# Side-chain changes in a nanobody against a Bacteroidota/Chlorobiota toxin

The site on this toxin from the Bacteroidota/Chlorobiota group posed a problem of mixed chemistry. Its largely helical surface interspersed acidic and basic side chains with aromatic ones, so a binder had to cover nonpolar patches while leaving nearby charges paired or exposed to water.

Target sequence: MAEYKLTNKAVEDISKIWDYTFEVWSENQADKYYDELISNCQEIAENPDLRKSYEGISKQLLGMKANRHIIFYRTLSESYVEITRILHERMDLKKRITE

Starting nanobody sequence: QVQLVESGGGLVQAGGSLRLSCAASGFTFGRSMLGWYRQAPGKQRELVAAIIARRKKYYADFVEGRFTISRGNAKNTVYLQMNSLSVEDTAVYYCATFYPRGEYSDEYYWGQGTQVTVSS

The two are predicted to dock like this:
Amino acid sequence: MAEYKLTNKAVEDISKIWDYTFEVWSENQADKYYDELISNCQEIAENPDLRKSYEGISKQLLGMKANRHIIFYRTLSESYVEITRILHERMDLKKRITE
Amino acid sequence: QVQLVESGGGLVQAGGSLRLSCAASGFTFGRSMLGWYRQAPGKQRELVAAIIARRKKYYADFVEGRFTISRGNAKNTVYLQMNSLSVEDTAVYYCATFYPRGEYSDEYYWGQGTQVTVSS
């Protein structure tokens, strides 16, 4: 069974995304986008090898674009991934990931 | 200005229970993340539990089903019920939230902390 977990920083990332979307758009949009990001995390766990490598930023780091964000992760085992960060594509990704 | 006030800490024997409370003020809407962090001496502050999207609960792995986060009747109040406490849970517990100042703010708002001490 394919599973994922969120790191503490990834939990903080998705919380900040919800807060921002709520303030700028609406509660409905924030809820929709949160659910979309969670669904993408499950999709990553089910198909972890079909995603872009970000080894230029960090060893074994992978990513999947979800709308305007990139969901970063590492494979822990064949059926288990760790979601490390969820960052907006326009952020300084290298700085945010290595901070 | 945002203010967070923790209460409910104290000294408890291992296996015992405590209930922490956090009251938040100074903003007009509940935040998606209103939660608990802890910091033991010589360690970094770490997330314990949070309510995300005003309804979804997150617990750090080390909680192992022992703690329950909940919201009070007031929208900006959160509780942490801590059961089966062990010495490793000894720390200052902080209530925290994020306040967006741009697209994705990194600014945290912290309370003063409440000490939890678990004796064997």

All structures, and every gain, loss or lack of effect, were computed rather than measured. Residues were numbered sequentially along each chain, not by an antibody scheme. Each variant was made from and compared with the parent, the best design so far, and only changes that raised the ranking were carried forward.

## G to S at position 102

In the binder's CDR3, G102 had no stable contact with the target. Changing it to serine left the ranking essentially unchanged. The serine only grazed target Y20, probably too lightly to matter.

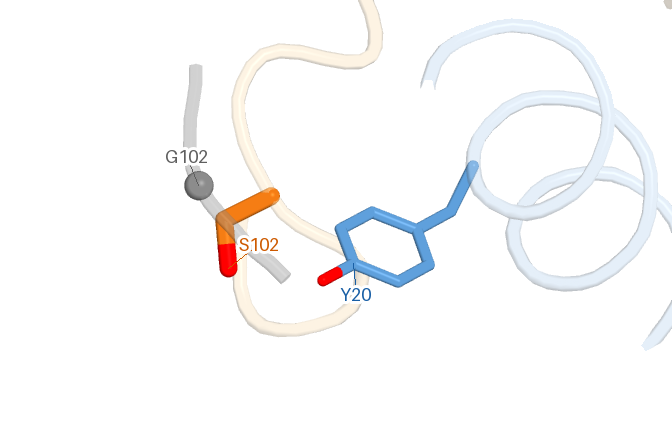
G to S at position 102, with the old residue in gray, the new one in orange and target Y20 in blue. Only one of the repeated predictions is pictured each time, with dashes for its possible hydrogen bonds; the text follows the consensus of the predictions, so the two can differ.

## E to R at position 103 and Y to D at position 108

This variant combined two CDR3 changes: E103, which lay against target Y20, became arginine, and Y108, which packed and hydrogen-bonded with target E12, became aspartate. Predicted binding stayed about level. R103 hydrogen-bonded to target Y20 and contacted target H88, while D108 had no lasting partner. The changes may have offset each other, or each may have mattered little.

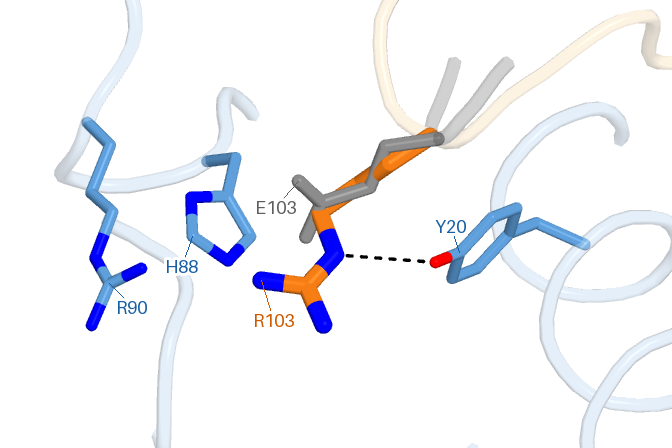
E to R at position 103, beside target Y20, H88 and R90.

## I to Q at position 52

I52 in CDR2, which rested on target S15, was replaced by glutamine. The variant ranked lower. It could not be placed reliably on the target, so any need for a compact nonpolar residue here remained an inference.

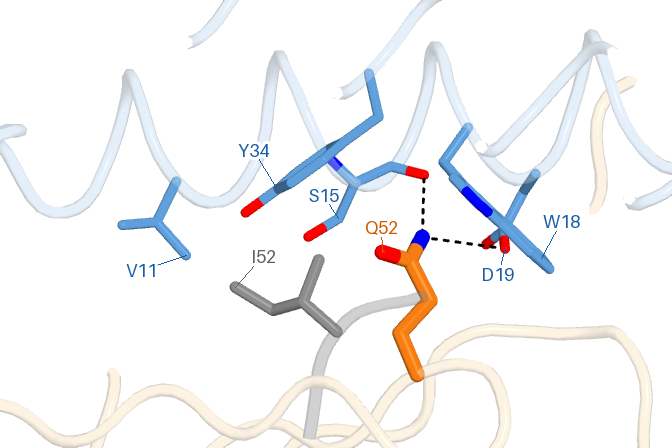
I to Q at position 52, near target S15, W18 and Y34.

## E to R at position 103

Arginine again replaced E103, the neighbor of target Y20, this time alone. The modelled interaction was about as strong as before. R103 merely brushed target Y20 and M91, and the tolerated reversal suggested that the sign of the charge mattered little.

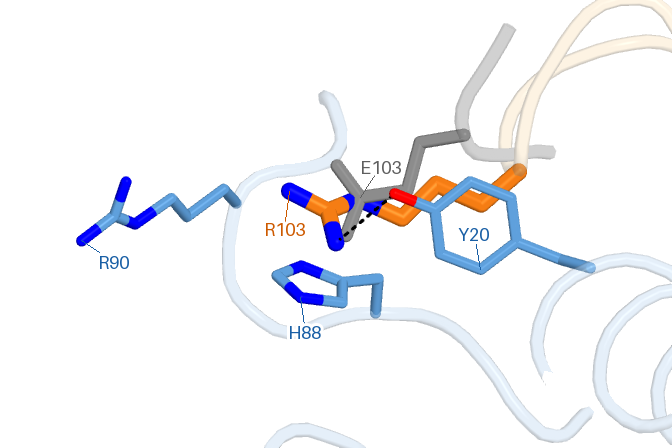
The single change of E to R at position 103, with target Y20, H88 and R90.

## K to P at position 56

K56 in CDR2 lay against target Y34 and formed a salt bridge with target D35. Proline in its place was predicted to impair binding. No dependable arrangement of the complex emerged; proline may have distorted the loop, besides removing the lysine's reach and charge.

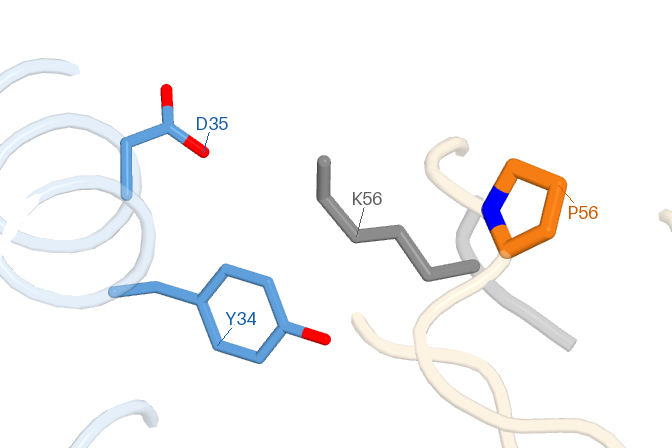
K to P at position 56, beside target Y34 and D35.

## Y to L at position 104

Leucine replaced Y104, a CDR3 residue touching M91 in a target loop. The variant ranked alongside the parent. L104 contacted target H88 and M91 and made a backbone hydrogen bond to target R96, suggesting that a smaller nonpolar group could stand in for the ring.

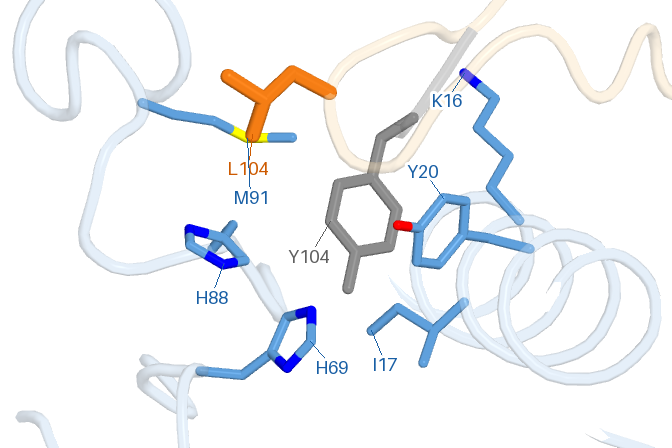
Y to L at position 104, among target residues including Y20, H88 and M91.

## Y to F at position 104 and Y to W at position 108

Y104, against target M91, became phenylalanine, while Y108, hydrogen-bonded to target E12, became tryptophan. The modelled interaction got stronger, and this variant became the parent.

F104 nestled against target H88, R90 and M91, with a backbone hydrogen bond to target R96. W108 gave up the tyrosine's hydrogen bond but spanned target E12 and K16. Elsewhere, binder D106 gained packing against target K16, and binder K56 lost its salt bridge. Broader packing plausibly explained the gain, although neither change could be credited alone.

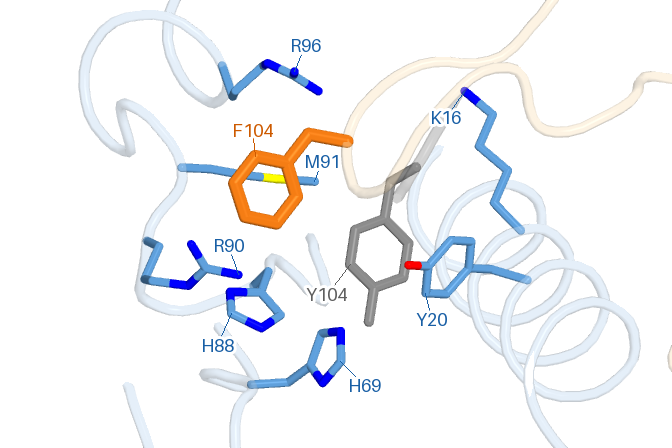
Y to F at position 104, near target H88, R90, M91 and R96.

## M to Y at position 33

M33 in CDR1 sat against target S15. Changing it to tyrosine gave a better predicted binder, which became the parent. Y33 touched the same serine, so no new partner explained the gain; a rigid ring may have covered the helix better than a flexible chain.

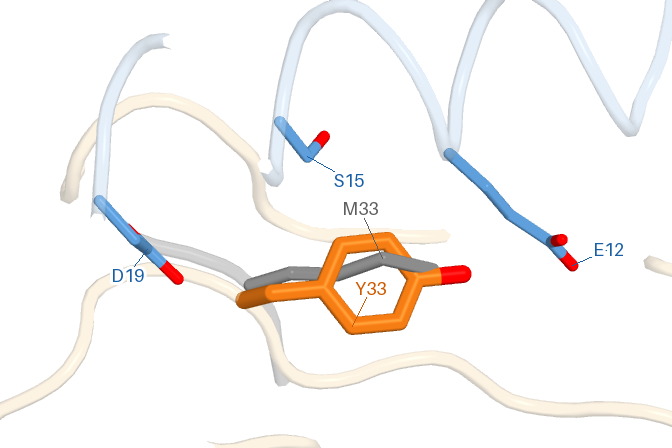
M to Y at position 33, with target E12, S15 and D19.

## Y to R at position 33

The new Y33, lying over target S15, was next changed to arginine. This variant ranked far lower. R33 hydrogen-bonded to the backbone of target S15 and formed a salt bridge with target D19, but the binder shifted. Its framework residues Y37 and L47 lost contacts with target E12 and N8, respectively, so the new polar bonds apparently came at the expense of the wider fit.

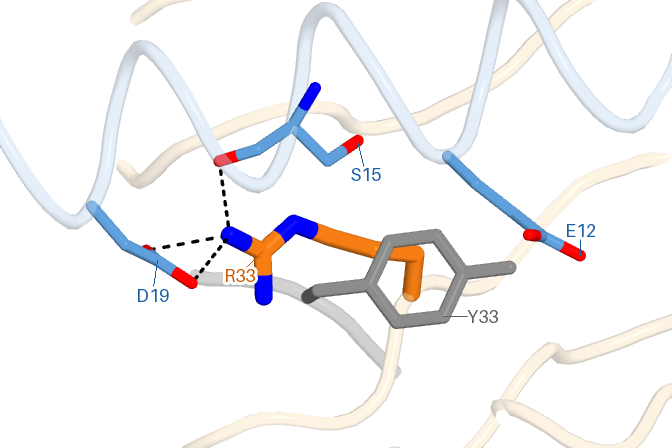
Y to R at position 33, with target E12, S15 and D19.

## Y to F at position 33

Phenylalanine then replaced Y33 over target S15, removing only the hydroxyl. Predicted binding held steady, and the parent kept its tyrosine. F33 preserved the contact, pointing to the aromatic ring as the useful feature.

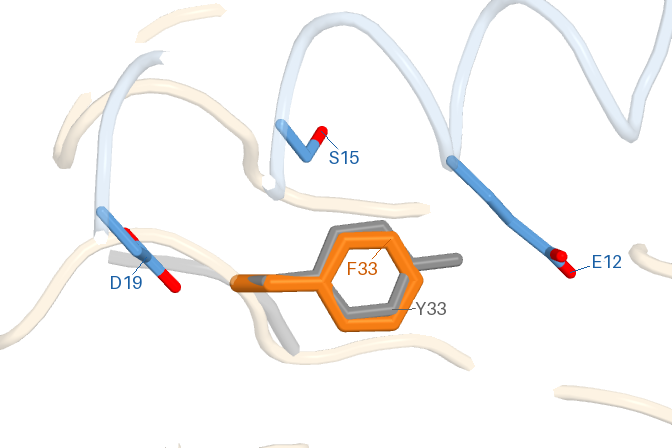
Y to F at position 33, with target E12, S15 and D19.

## G to L at position 102

G102, which in this parent skimmed target Y20, became leucine. The ranking hardly moved. Like serine earlier, leucine made only glancing contact, consistent with a position at the margin of the interface.

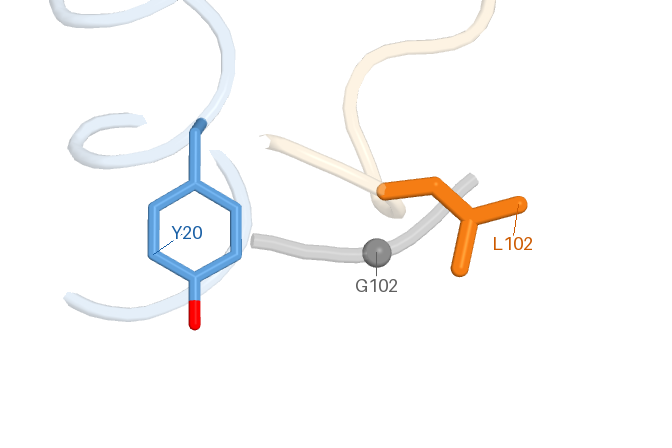
G to L at position 102, beside target Y20.

## F to N at position 98

F98 in CDR3 stretched across target S15, K16 and D19. With asparagine there, the modelled interaction got much weaker. N98 reached only target K16, suggesting that a small amide could not replace the ring's coverage, even on so polar a stretch of helix.

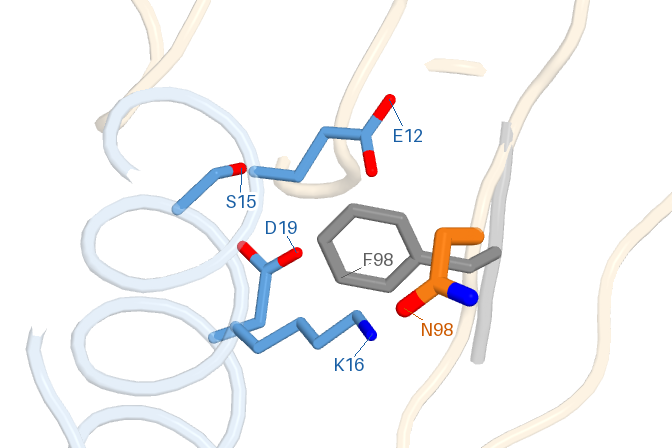
F to N at position 98, near target E12, S15, K16 and D19.

## Y to H at position 58

Histidine replaced Y58 in CDR2, which touched target V11 and hydrogen-bonded to the backbone of target L6. The result was a comparable predicted binder. H58 kept the valine contact without the hydrogen bond, so a smaller ring seemed sufficient.

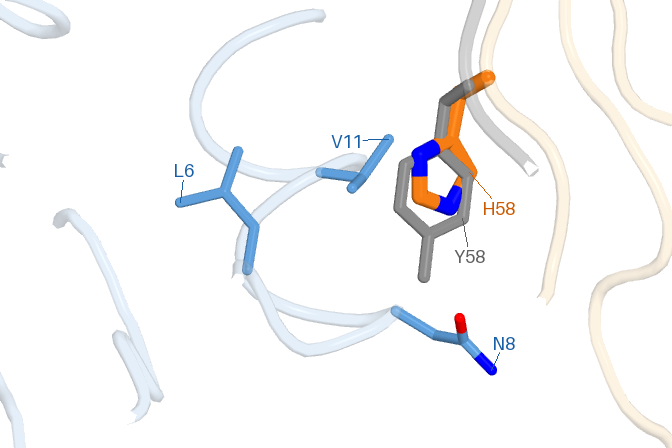
Y to H at position 58, with target L6, N8 and V11.

## K to F at position 56

K56, still resting on target Y34, was changed to phenylalanine. The variant was a poorer predicted binder. F56 retained that contact, but binder A53 and R54 lost their packing against target Y34 and W18, respectively, perhaps because the ring crowded the loop.

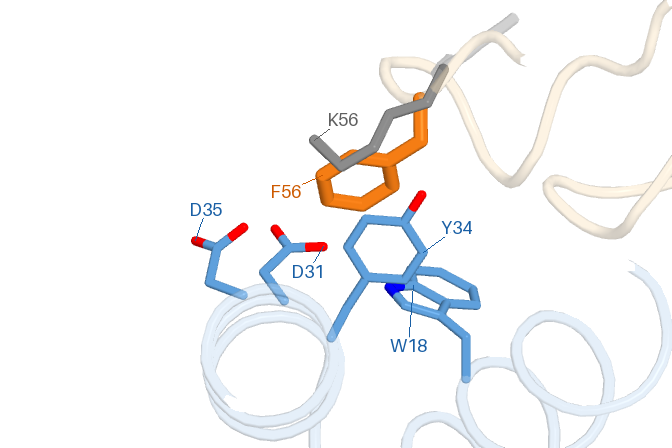
K to F at position 56, near target W18, D31, Y34 and D35.

## P to V at position 100

P100 in CDR3 contacted target D19 and Y20. Valine in its place was predicted to improve binding and was carried forward. V100 had the same partners, while binder R54 gained packing against target E27. The local contacts did not explain the gain, though releasing proline's backbone constraint may have helped.

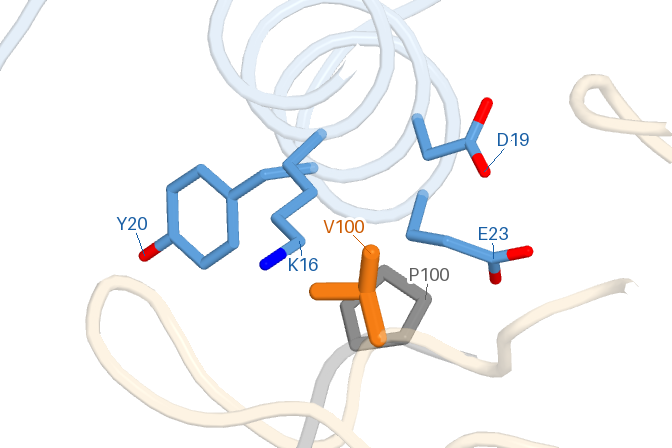
P to V at position 100, with target K16, D19, Y20 and E23.

## E to D at position 103

E103, which now lay against target Y20 and hydrogen-bonded to target H88, was shortened to aspartate. The modelled interaction got weaker. D103 held neither partner. Since the long arginine had been tolerated in an earlier parent, reach probably mattered more than charge.

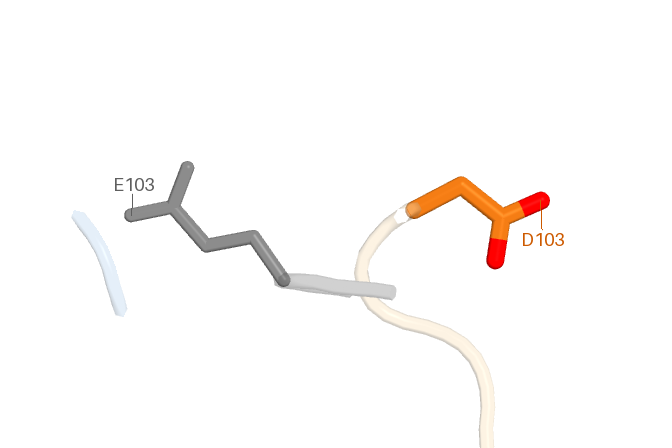
E to D at position 103, with the old binder laid onto the new pose and no target residue close enough to draw.

## Y to M at position 58

Y58, in contact with target V11, became methionine. This variant ranked below the parent. M58 touched both target L6 and V11, so its own contacts did not account for the loss. Together with the histidine result, this hinted at a preference for a flat ring.

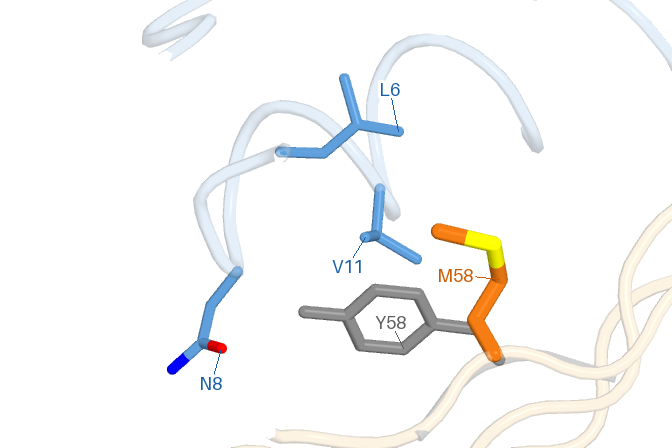
Y to M at position 58, with target L6, N8 and V11.

## V to W at position 100

Tryptophan replaced V100, which sat against target D19 and Y20. The change was predicted to impair binding severely. W100 met target E23 instead, and binder D61 and E103 lost their polar bonds to target K5 and H88, respectively. The indole was probably too large for the space that valine had filled.

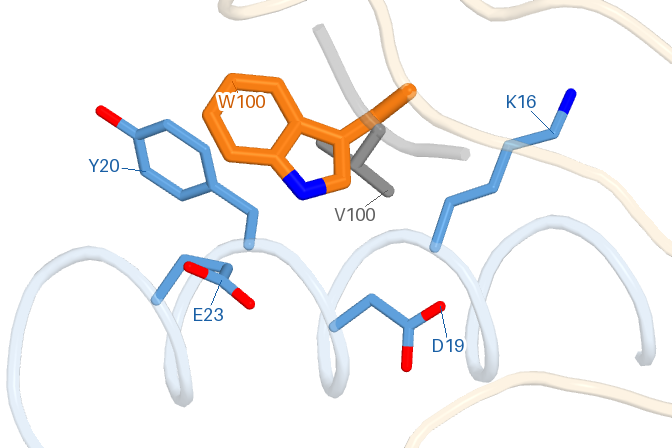
V to W at position 100, with target K16, D19, Y20 and E23.

## R to K at position 54

R54 in CDR2 ran along target W18, F22 and E27, forming a salt bridge with the glutamate. A change to lysine made no appreciable difference to the ranking. K54 no longer touched target F22 but kept the salt bridge and the contact with target W18, which apparently sufficed.

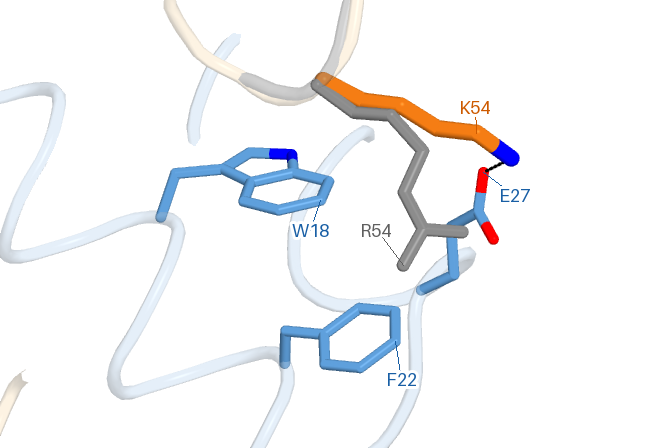
R to K at position 54, beside target W18, F22 and E27.

## The combined changes and the target's preferences

The best design ranked far above the start. It carried M to Y at position 33, P to V at position 100, Y to F at position 104 and Y to W at position 108.

Final sequence: QVQLVESGGGLVQAGGSLRLSCAASGFTFGRSYLGWYRQAPGKQRELVAAIIARRKKYYADFVEGRFTISRGNAKNTVYLQMNSLSVEDTAVYYCATFYVRGEFSDEWYWGQGTQVTVSS

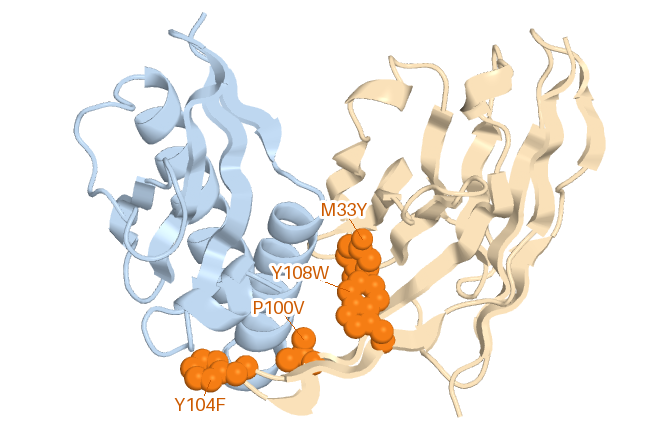
The final complex, with the target in pale blue, the binder in pale orange and side chains that differ from the start as orange spheres.

Along the target helix from E12 to Y20, the predictions favored well-fitted, largely nonpolar binder side chains: an aromatic ring at 33, phenylalanine at 98, isoleucine at 52 and a compact valine at 100. They also favored binder F104 and W108 as a pair, the first against target H88, R90 and M91, the second over target E12 and K16.

Around this core, the preferred binder had a ring at 58 against target V11, lysine at 56 against target Y34, and a side chain at 103 long enough to reach target Y20. Either arginine or lysine served at 54, opposite target E27. Binder R31, R55, D61 and D106 formed further salt bridges with target E23, D31, K5 and K16, respectively, although their importance was not tested.

The predictions argued most strongly against arginine at binder position 33, asparagine at 98 and tryptophan at 100. They also disfavored glutamine at 52, proline or phenylalanine at 56, methionine at 58 and aspartate at 103. Despite the target's many charges, they favored close packing at the center of the site, with charge pairing around it.